Substitutions in a minibinder against a putative glutamine amidotransferase

The target was a putative glutamine amidotransferase from Chitinophagaceae.

Target sequence: MKIGLTYTGSESKHANYARWLKGDDAIEVITLSAELNNLDAAAACDGIVLSGGVDIAPGYYSGKDGYLNAPDHFQEERDAFETAVFRQAQDQGLPVLGICRGMQLINCIYGGTLVQDLGARNEVHKVANSRDKVHGIHIKNDSILYQAVGSELCAVNSAHHQAIGNLGRDLQITATAPDGVAEALERLSPSSHPFLLCVQWHPERMYHFGLQQTPPSQRIRELFLEAIQSK

Starting binder sequence: QNLEKILEQMRIIMKVFRNEFIEKKGIDLSLDEYLDYFLNMDPEEKAEILEEMKKNFGWKNFDKYLEKFLEKWKKENQ

Here is the predicted structure of the unmutated complex.
């Protein structure tokens, strides 16, 4: 089984995803990046993971330049490459998992927008002192995410300052934080489309509170692998 | 909805708040010790913690699920 994983911009952060995806299984993780320009390698994968990273360039959602907490530099080549990876994966019917930035990119690909900075809500969502925040989510009962978690309520980590604004076409929000921030996206009509699950948190590094064995980490990975195996 | 799964999440929430208490006070506590402390905590301090819990984890029926969790814990530990 080959899983394509987009490069996060840091080897240590990338290793968290690779370790989490591999677990104890015979899985080959293929690094995908604009620098490698390896869209052909993505085509040979059985499933795709879009990882976290630097904010998406505002042009992808008609946003403003110069927003609060904006990065010093955007990674437009990454934005373009990962857009191509996602579109190719959809055309091939490959399962896709979108994580943090990956969720936000997918929303933009479907014509949605982003809240460019959460402002006061960063207190609950944005990393502080090199530590992820932890908050609750409410999960829609008839969702892939609910199938993974087995309850409507769950605790997740958080390390983001942007969020879904206007929802993209053919998507649905399947989890929200108490302040209304979208925490998961899925296909509006999943039965007629490849597996797609997007989450705003970081399942690959939930070990901070001993959460790596909880459903919003372990079960999400398992359902993604099951979708690959049933393809 | 699965009540057992929700109560498991309440246990995770209480672990988060125990860890914040440990960090703030410098006192190491097991989860059971923290839950006992929480139940007997000064009402004003308890109200502040409950408000933070609702802010960060306040979904529909949060108070009800927290009450059920604490009742189950008391029965199992007494």
């Amino acid at each position: 089984m080959k899983i394509g994983l987009t490069y996060t911009g840091s080897e240590s952060k990338h290793a968290n995803y690779a370790r989490w995806l591999k677990g104890d299984d015979a899985i080959e993780v293929i690094t995908l990046s604009a620098e490698l320009n390896n869209l052909d390698a993505a085509a040979a994968c059985d499933g795709i993971v879009l990882s976290g990273g630097v904010d998406i360039a505002p042009g992808y959602y008609s946003g403003k330049d110069g927003y609060l907490n904006a990065p010093d530099h955007f990674q437009e080549e990454r934005d373009a490459f990962e857009t191509a990876v996602f579109r190719q994966a959809q055309d091939q019917g490959l399962p896709v998992l979108g994580i943090c930035r990956g969720m936000q990119l997918i929303n933009c690909i479907y014509g949605g927008t982003l809240v460019q900075d959460l402002g006061a809500r960063n207190e609950v969502h944005k990393v502080a002192n090199s530590r992820d925040k932890v908050h609750g989510i409410h999960i829609k009962n008839d969702s892939i995410l609910y199938q993974a978690v087995g309850s409507e309520l769950c605790a997740v980590n958080s390390a983001h300052h942007q969020a879904i604004g206007n929802l993209g076409r053919d998507l649905q929000i399947t989890a929200t934080a108490p302040d209304g921030v979208a925490e998961a996206l899925e296909r509006l009509s999943p039965s007629s489309h490849p597996f797609l699950l997007c989450v705003q948190w970081h399942p690959e590094r939930m070990y901070h509170f001993g959460l790596q064995q909880t459903p919003p980490s372990q079960r999400i990975r398992e359902l993604f692998l099951e979708a690959i195996q049933s393809k | 909805q699965n009540l057992e799964k929700i109560l498991e999440q309440m246990r995770i929430i209480m672990k988060v708040f125990r860890n914040e208490f440990i960090e703030k006070k410098g006192i190491d506590l097991s989860l059971d010790e923290y839950l006992d402390y929480f139940l007997n905590m000064d009402p004003e301090e308890k109200a502040e913690i409950l408000e933070e819990m609702k802010k960060n984890f306040g979904w529909k029926n949060f108070d009800k699920y927290l009450e059920k969790f604490l009742e189950k814990w008391k029965k199992e530990n007494q």

Every structure and binding effect described here was predicted by computer, not measured.

1. The first mutant combined Q1→I and I12→D and was predicted to be neutral. At the binder's N-terminus, Q1 had no stable partner, whereas I1 lay against target E152 and L153. In helix 1, D12 still touched target L211, and binder I13 picked up target A155. A carboxylate is a poor match for leucine, so a loss may have offset a gain. The starting design remained the parent sequence.

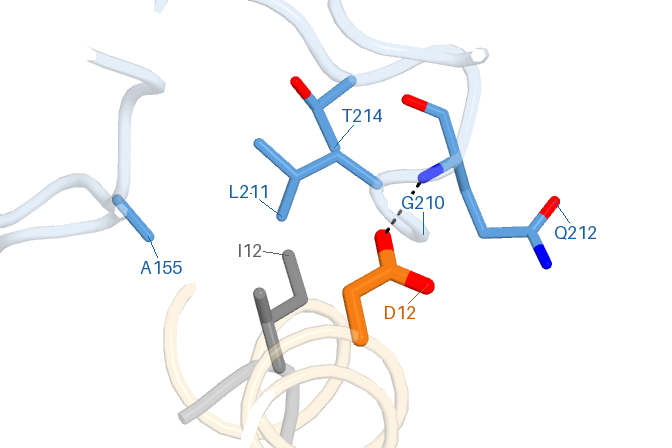
I12→D near target A155, L211 and T214, with the old side chain in gray, the new one in orange and target residues in blue. In every panel, a dashed line is a polar contact in that particular model; the text counts only contacts that most of the models share.

2. With N19→L and K55→F, computed binding stayed about level. In helix 1, leucine rested on target F209, which asparagine had only grazed. In helix 3, position 55 exchanged a salt bridge with target E123 for nonpolar contact with target V124. The added hydrophobic packing may have just paid for the lost charge pair, and neither substitution was kept.

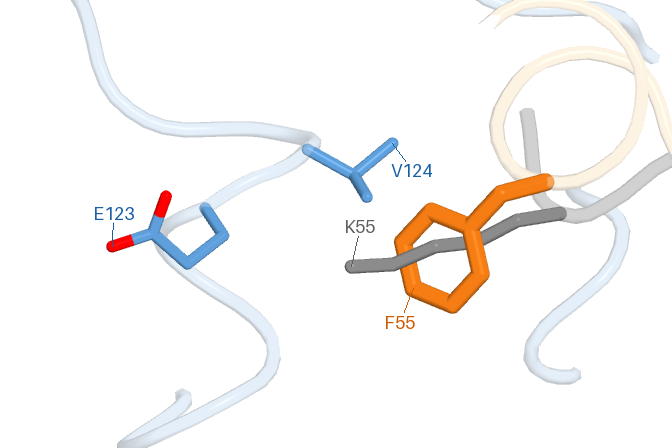
K55→F beside target E123 and V124.

3. Pairing F57→V with Y65→W was predicted to diminish binding. F57, in helix 3, had covered target V134, H135, G136 and A155, while Y65, in helix 4, had touched target L153. The mutant could not be placed reliably on the target, leaving no new contacts to interpret and no way to divide the blame. It was dropped.

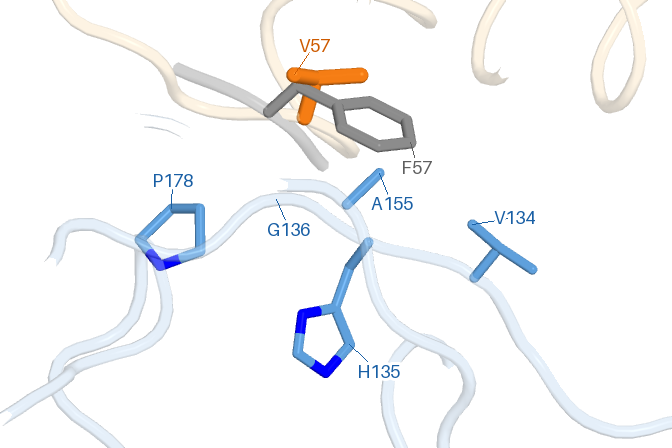
F57→V with target V134, H135, G136, A155 and P178.

4. Q9→F alone sent computed binding sharply up. In helix 1, glutamine had touched target C154 and hydrogen bonded to the backbone of target A155. Phenylalanine gave up that bond but spread across target G136, L153, C154 and A155. Burying this largely nonpolar patch under a flat ring was apparently worth much more, even though binder I6 lost target L153 and binder F57 lost target A155. This mutant became the parent sequence.

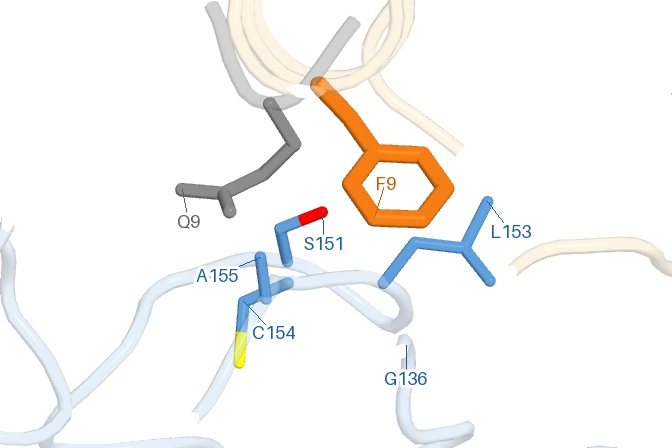
Q9→F with target G136, L153, C154 and A155.

5. The predicted effect of K54→Q with N56→S, both in helix 3, was negative. Q54 lost the lysine's faint contact with target P178. S56 kept the main-chain hydrogen bond to target G136 and added contact with target H135, but binder F9 came off G136 and binder I12 off target L211. This suggested that changes in helix 3 could loosen helix 1. The pair was discarded.

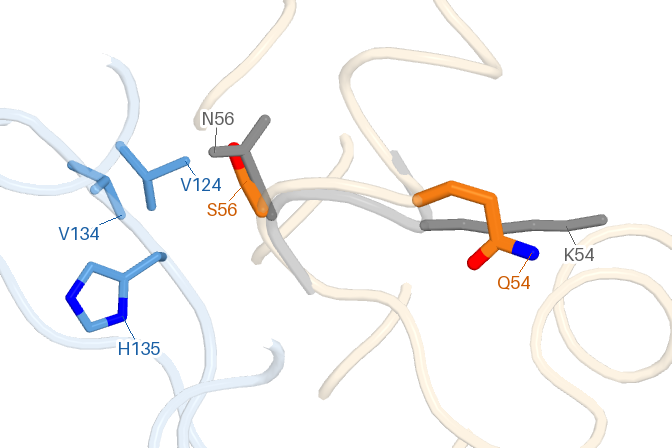
N56→S and K54→Q near target V124, V134 and H135.

6. Computed binding went down with F9→W and N56→A. The larger ring held target L153, C154 and A155 and reached T214 and P216, but left G136. A56 kept the backbone bond to target G136 and touched H135. Binder F57, W59 and Y65 gained contacts, while I12 lost target L211. A wider footprint evidently did not mean a better fit, and the parent sequence stood.

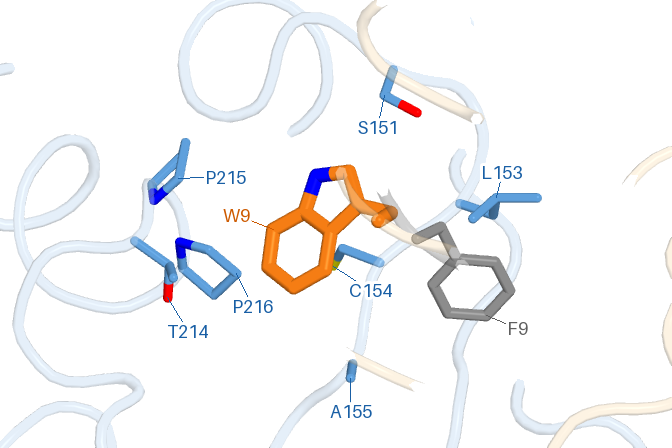
F9→W among target L153, C154, A155, T214 and P216.

7. F57→T together with G58→V was predicted to be strongly deleterious and was rejected. The F57 ring had lain on target V134, H135 and G136, and G58, in the following loop, had brushed target P178. No dependable bound arrangement emerged for the mutant. Losing the ring was one plausible cause, and restricting a flexible glycine backbone was another.

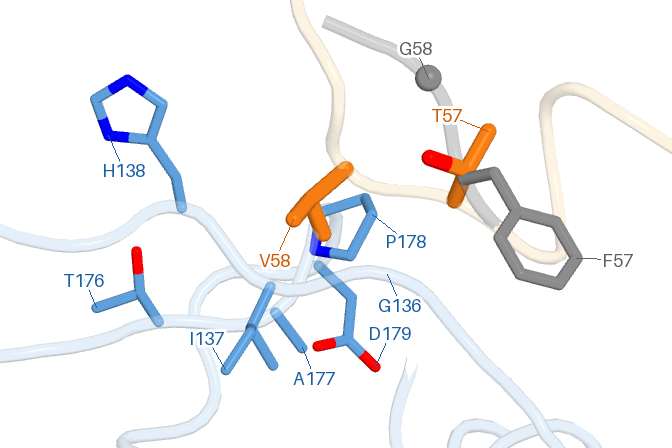
F57→T and G58→V, overlaid on the parent sequence's pose, near target G136, I137, H138 and P178.

8. On its own, F57→L was predicted to diminish binding greatly. Where phenylalanine had sat firmly on target V134, H135 and G136, leucine only skimmed G136, I137, A155 and P178. Binder F9 also lost target G136, and new contacts with target L153 and P216 did not compensate. Hydrophobicity alone seemed insufficient without the ring's broad face, so F57 stayed.

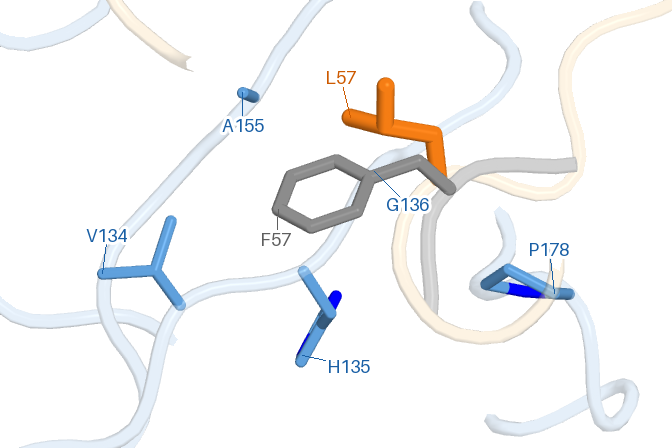
F57→L with target V134, H135, G136, A155 and P178.

9. For F57→I, the predicted effect was negative. Isoleucine touched target H135 and made a main-chain hydrogen bond with G136, but no longer reached V134. Binder F9 meanwhile traded target G136, L153 and A155 for V149, P215 and P216. The ring at 57 therefore appeared to help seat the ring at 9, and the substitution was not kept.

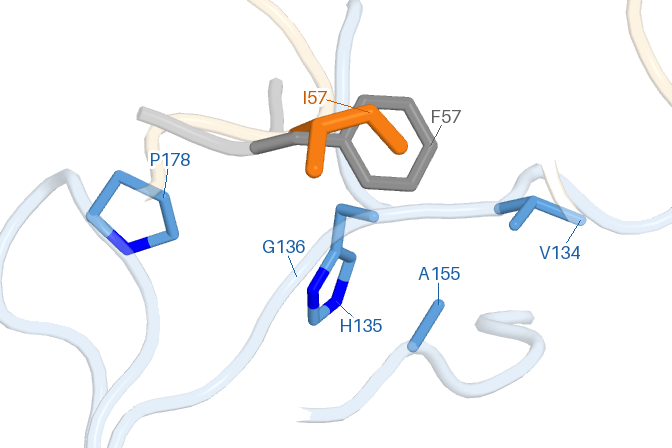
F57→I alongside target V134, H135, G136 and A155.

10. N56→T drove computed binding steeply down and was set aside. Like serine and alanine, threonine preserved the backbone bond to target G136 and added contact with H135. However, binder F9 lost target G136 and L153, and binder K55 lost its salt bridge to target E123. The β-branched side chain may have strained the end of helix 3, so even a residue that bonded through its backbone was not freely replaceable.

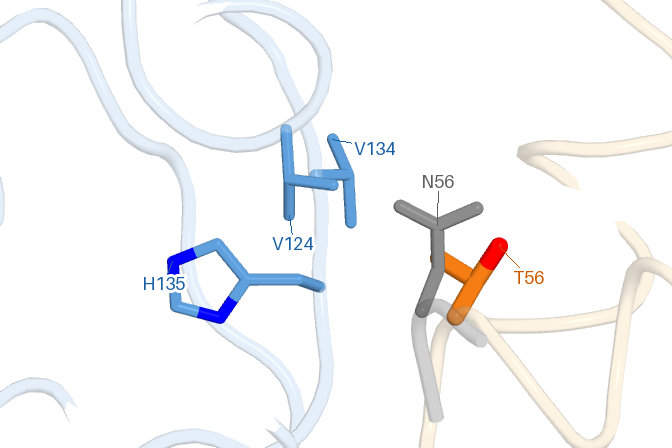
N56→T near target V124, V134 and H135.

11. F57→Y was predicted to be deleterious. Tyrosine retained the packing on target V134, H135 and G136 and added a hydrogen bond to the V134 backbone, so the contacts did not explain the decline. Stripping water from the hydroxyl may have cost more than the bond returned. The parent sequence kept phenylalanine.

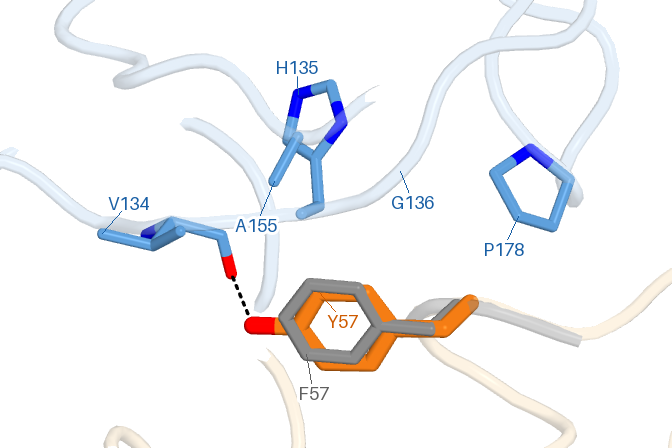
F57→Y with target V134, H135, G136 and P178.

12. K5→Q and N19→L, both in helix 1, were predicted to boost binding. Q5 maintained the lysine's contact with target S151 and added a hydrogen bond to the backbone of target G150, a natural pairing of an amide with an exposed loop. Position 19 had no stable contact before or after. That made Q5 the more visible explanation, although this mutant did not separate the two. Both entered the parent sequence.

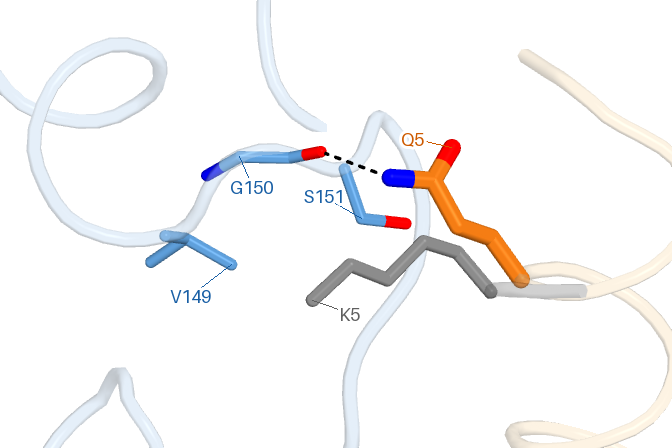
K5→Q beside target V149, G150 and S151.

13. Combining K55→L with F57→L had a large negative predicted effect. L55 lost the salt bridge to target E123 and the packing on V124, merely grazing P178, and L57 again made only glancing contacts. The binder shifted, and its Q5 left target G150 and S151 for P215. Since F57→L had been very costly alone, the share due to K55→L was unclear. Neither was retained.

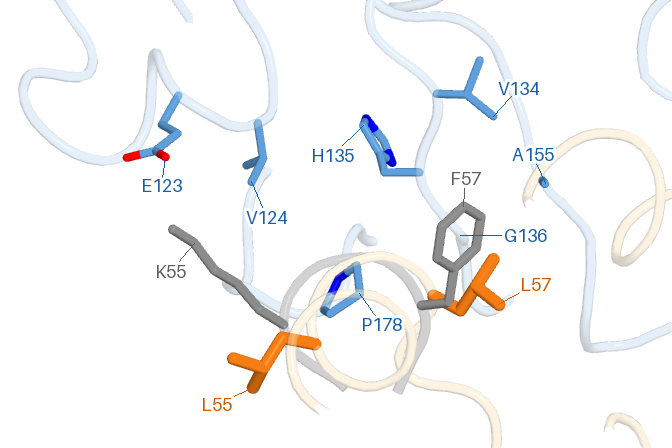
F57→L and K55→L with target E123, V124, V134, H135 and G136.

14. Computed binding fell a long way with F9→M and K55→R. Methionine held target C154 and A155 but did not cover G136 and L153 as the ring had. Arginine, despite its positive charge, lost target E123 and V124 and only brushed P178. Binder Q5 also slipped off target S151. Shape probably mattered beyond general chemical class at one or both positions, and the parent sequence was unchanged.

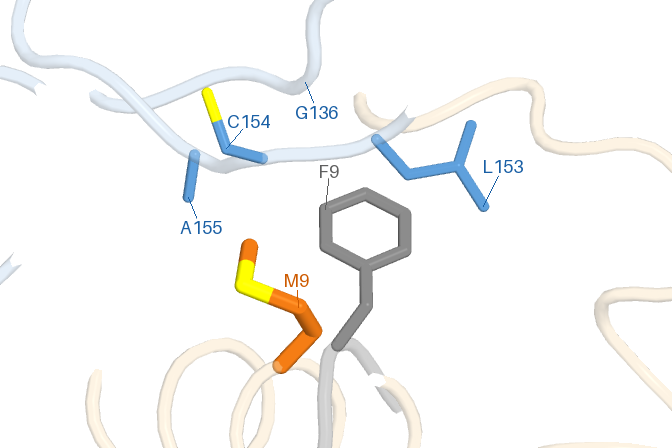
F9→M with target G136, L153, C154 and A155.

15. Q5→K and F9→Q, which restored two starting residues, were predicted to diminish binding severely. K5 touched target G150 without hydrogen bonding to it. Q9 regained its bond to the target A155 backbone but left G136 and L153, and binder Q1 lost its hold on target S151 and E152. This agreed with mutants 4 and 12, and Q5 and F9 stayed.

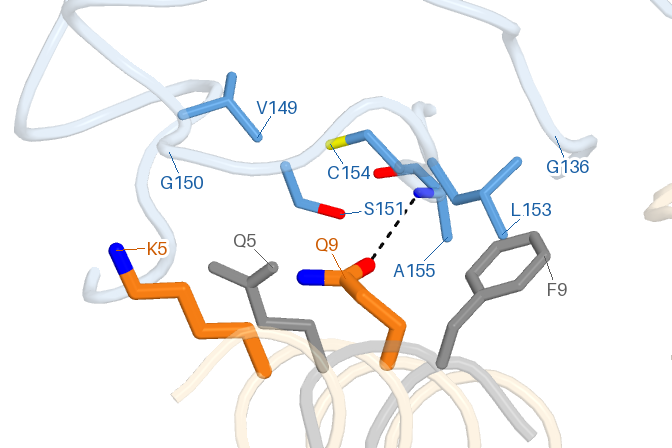
F9→Q and Q5→K near target G136, G150, S151, L153, C154 and A155.

16. M10→Y in helix 1 and E51→K in helix 3 were together predicted to be beneficial. Neither position made a lasting target contact before or after. Elsewhere, binder Q5 gained a hydrogen bond to the target V149 backbone, binder I12 reached target A155 and binder K15 reached target F209, while Q1 released target S151 and E152. The effect was presumably indirect, perhaps through helix packing or overall charge, and could not be assigned to either substitution. Both were kept.

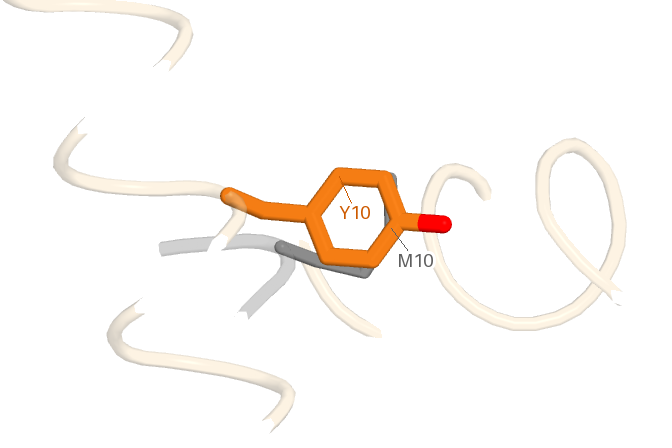
M10→Y, with no target residue close enough to be drawn.

Mutant 16 was the best design overall, with computed binding far above that of the start. It carried K5→Q, Q9→F, M10→Y, N19→L and E51→K.

Final binder sequence: QNLEQILEFYRIIMKVFRLEFIEKKGIDLSLDEYLDYFLNMDPEEKAEILKEMKKNFGWKNFDKYLEKFLEKWKKENQ

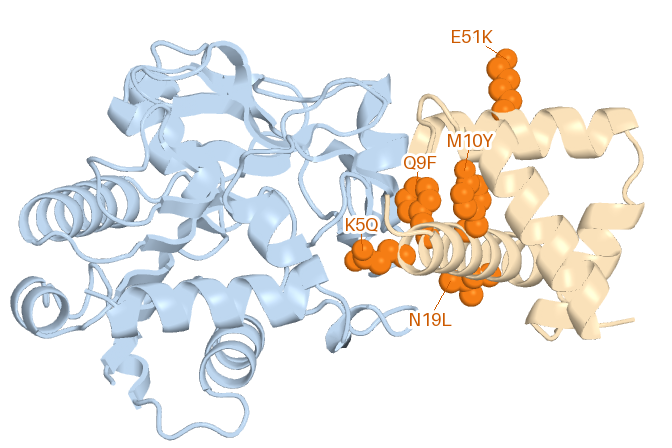
The whole final complex, with the target in pale blue, the binder in pale orange and side chains that differ from the start as orange spheres.

Above all, the predictions favored phenylalanine at binder positions 9 and 57. In the final design, F9 covered target G136 and L153 through A155, and F57 lay on target V134 and H135. Leucine, isoleucine and even tyrosine at 57 each lowered computed binding. Glutamine at 9 was far inferior, and methionine and tryptophan appeared only in double mutants that lost ground. Asparagine was preferred at binder position 56, whose backbone bonded to target G136. Just beyond it, the backbone of binder G58 bonded to target H138, and binder W59 rested on target H138 and L153.

Around that core, the favored design had an amide, Q5, to hydrogen bond with the target backbone at V149. Its nonpolar I12, V16 and L19 faced target A155, L211, V134 and F209. Binder E23 and K55 formed salt bridges with target R131 and E123, respectively, although K55 was replaced without net predicted cost in one double mutant. The predictions argued against shrinking either ring, adding a hydroxyl at 57, placing threonine at 56, or accepting extra contacts at the price of pulling F9 off its patch.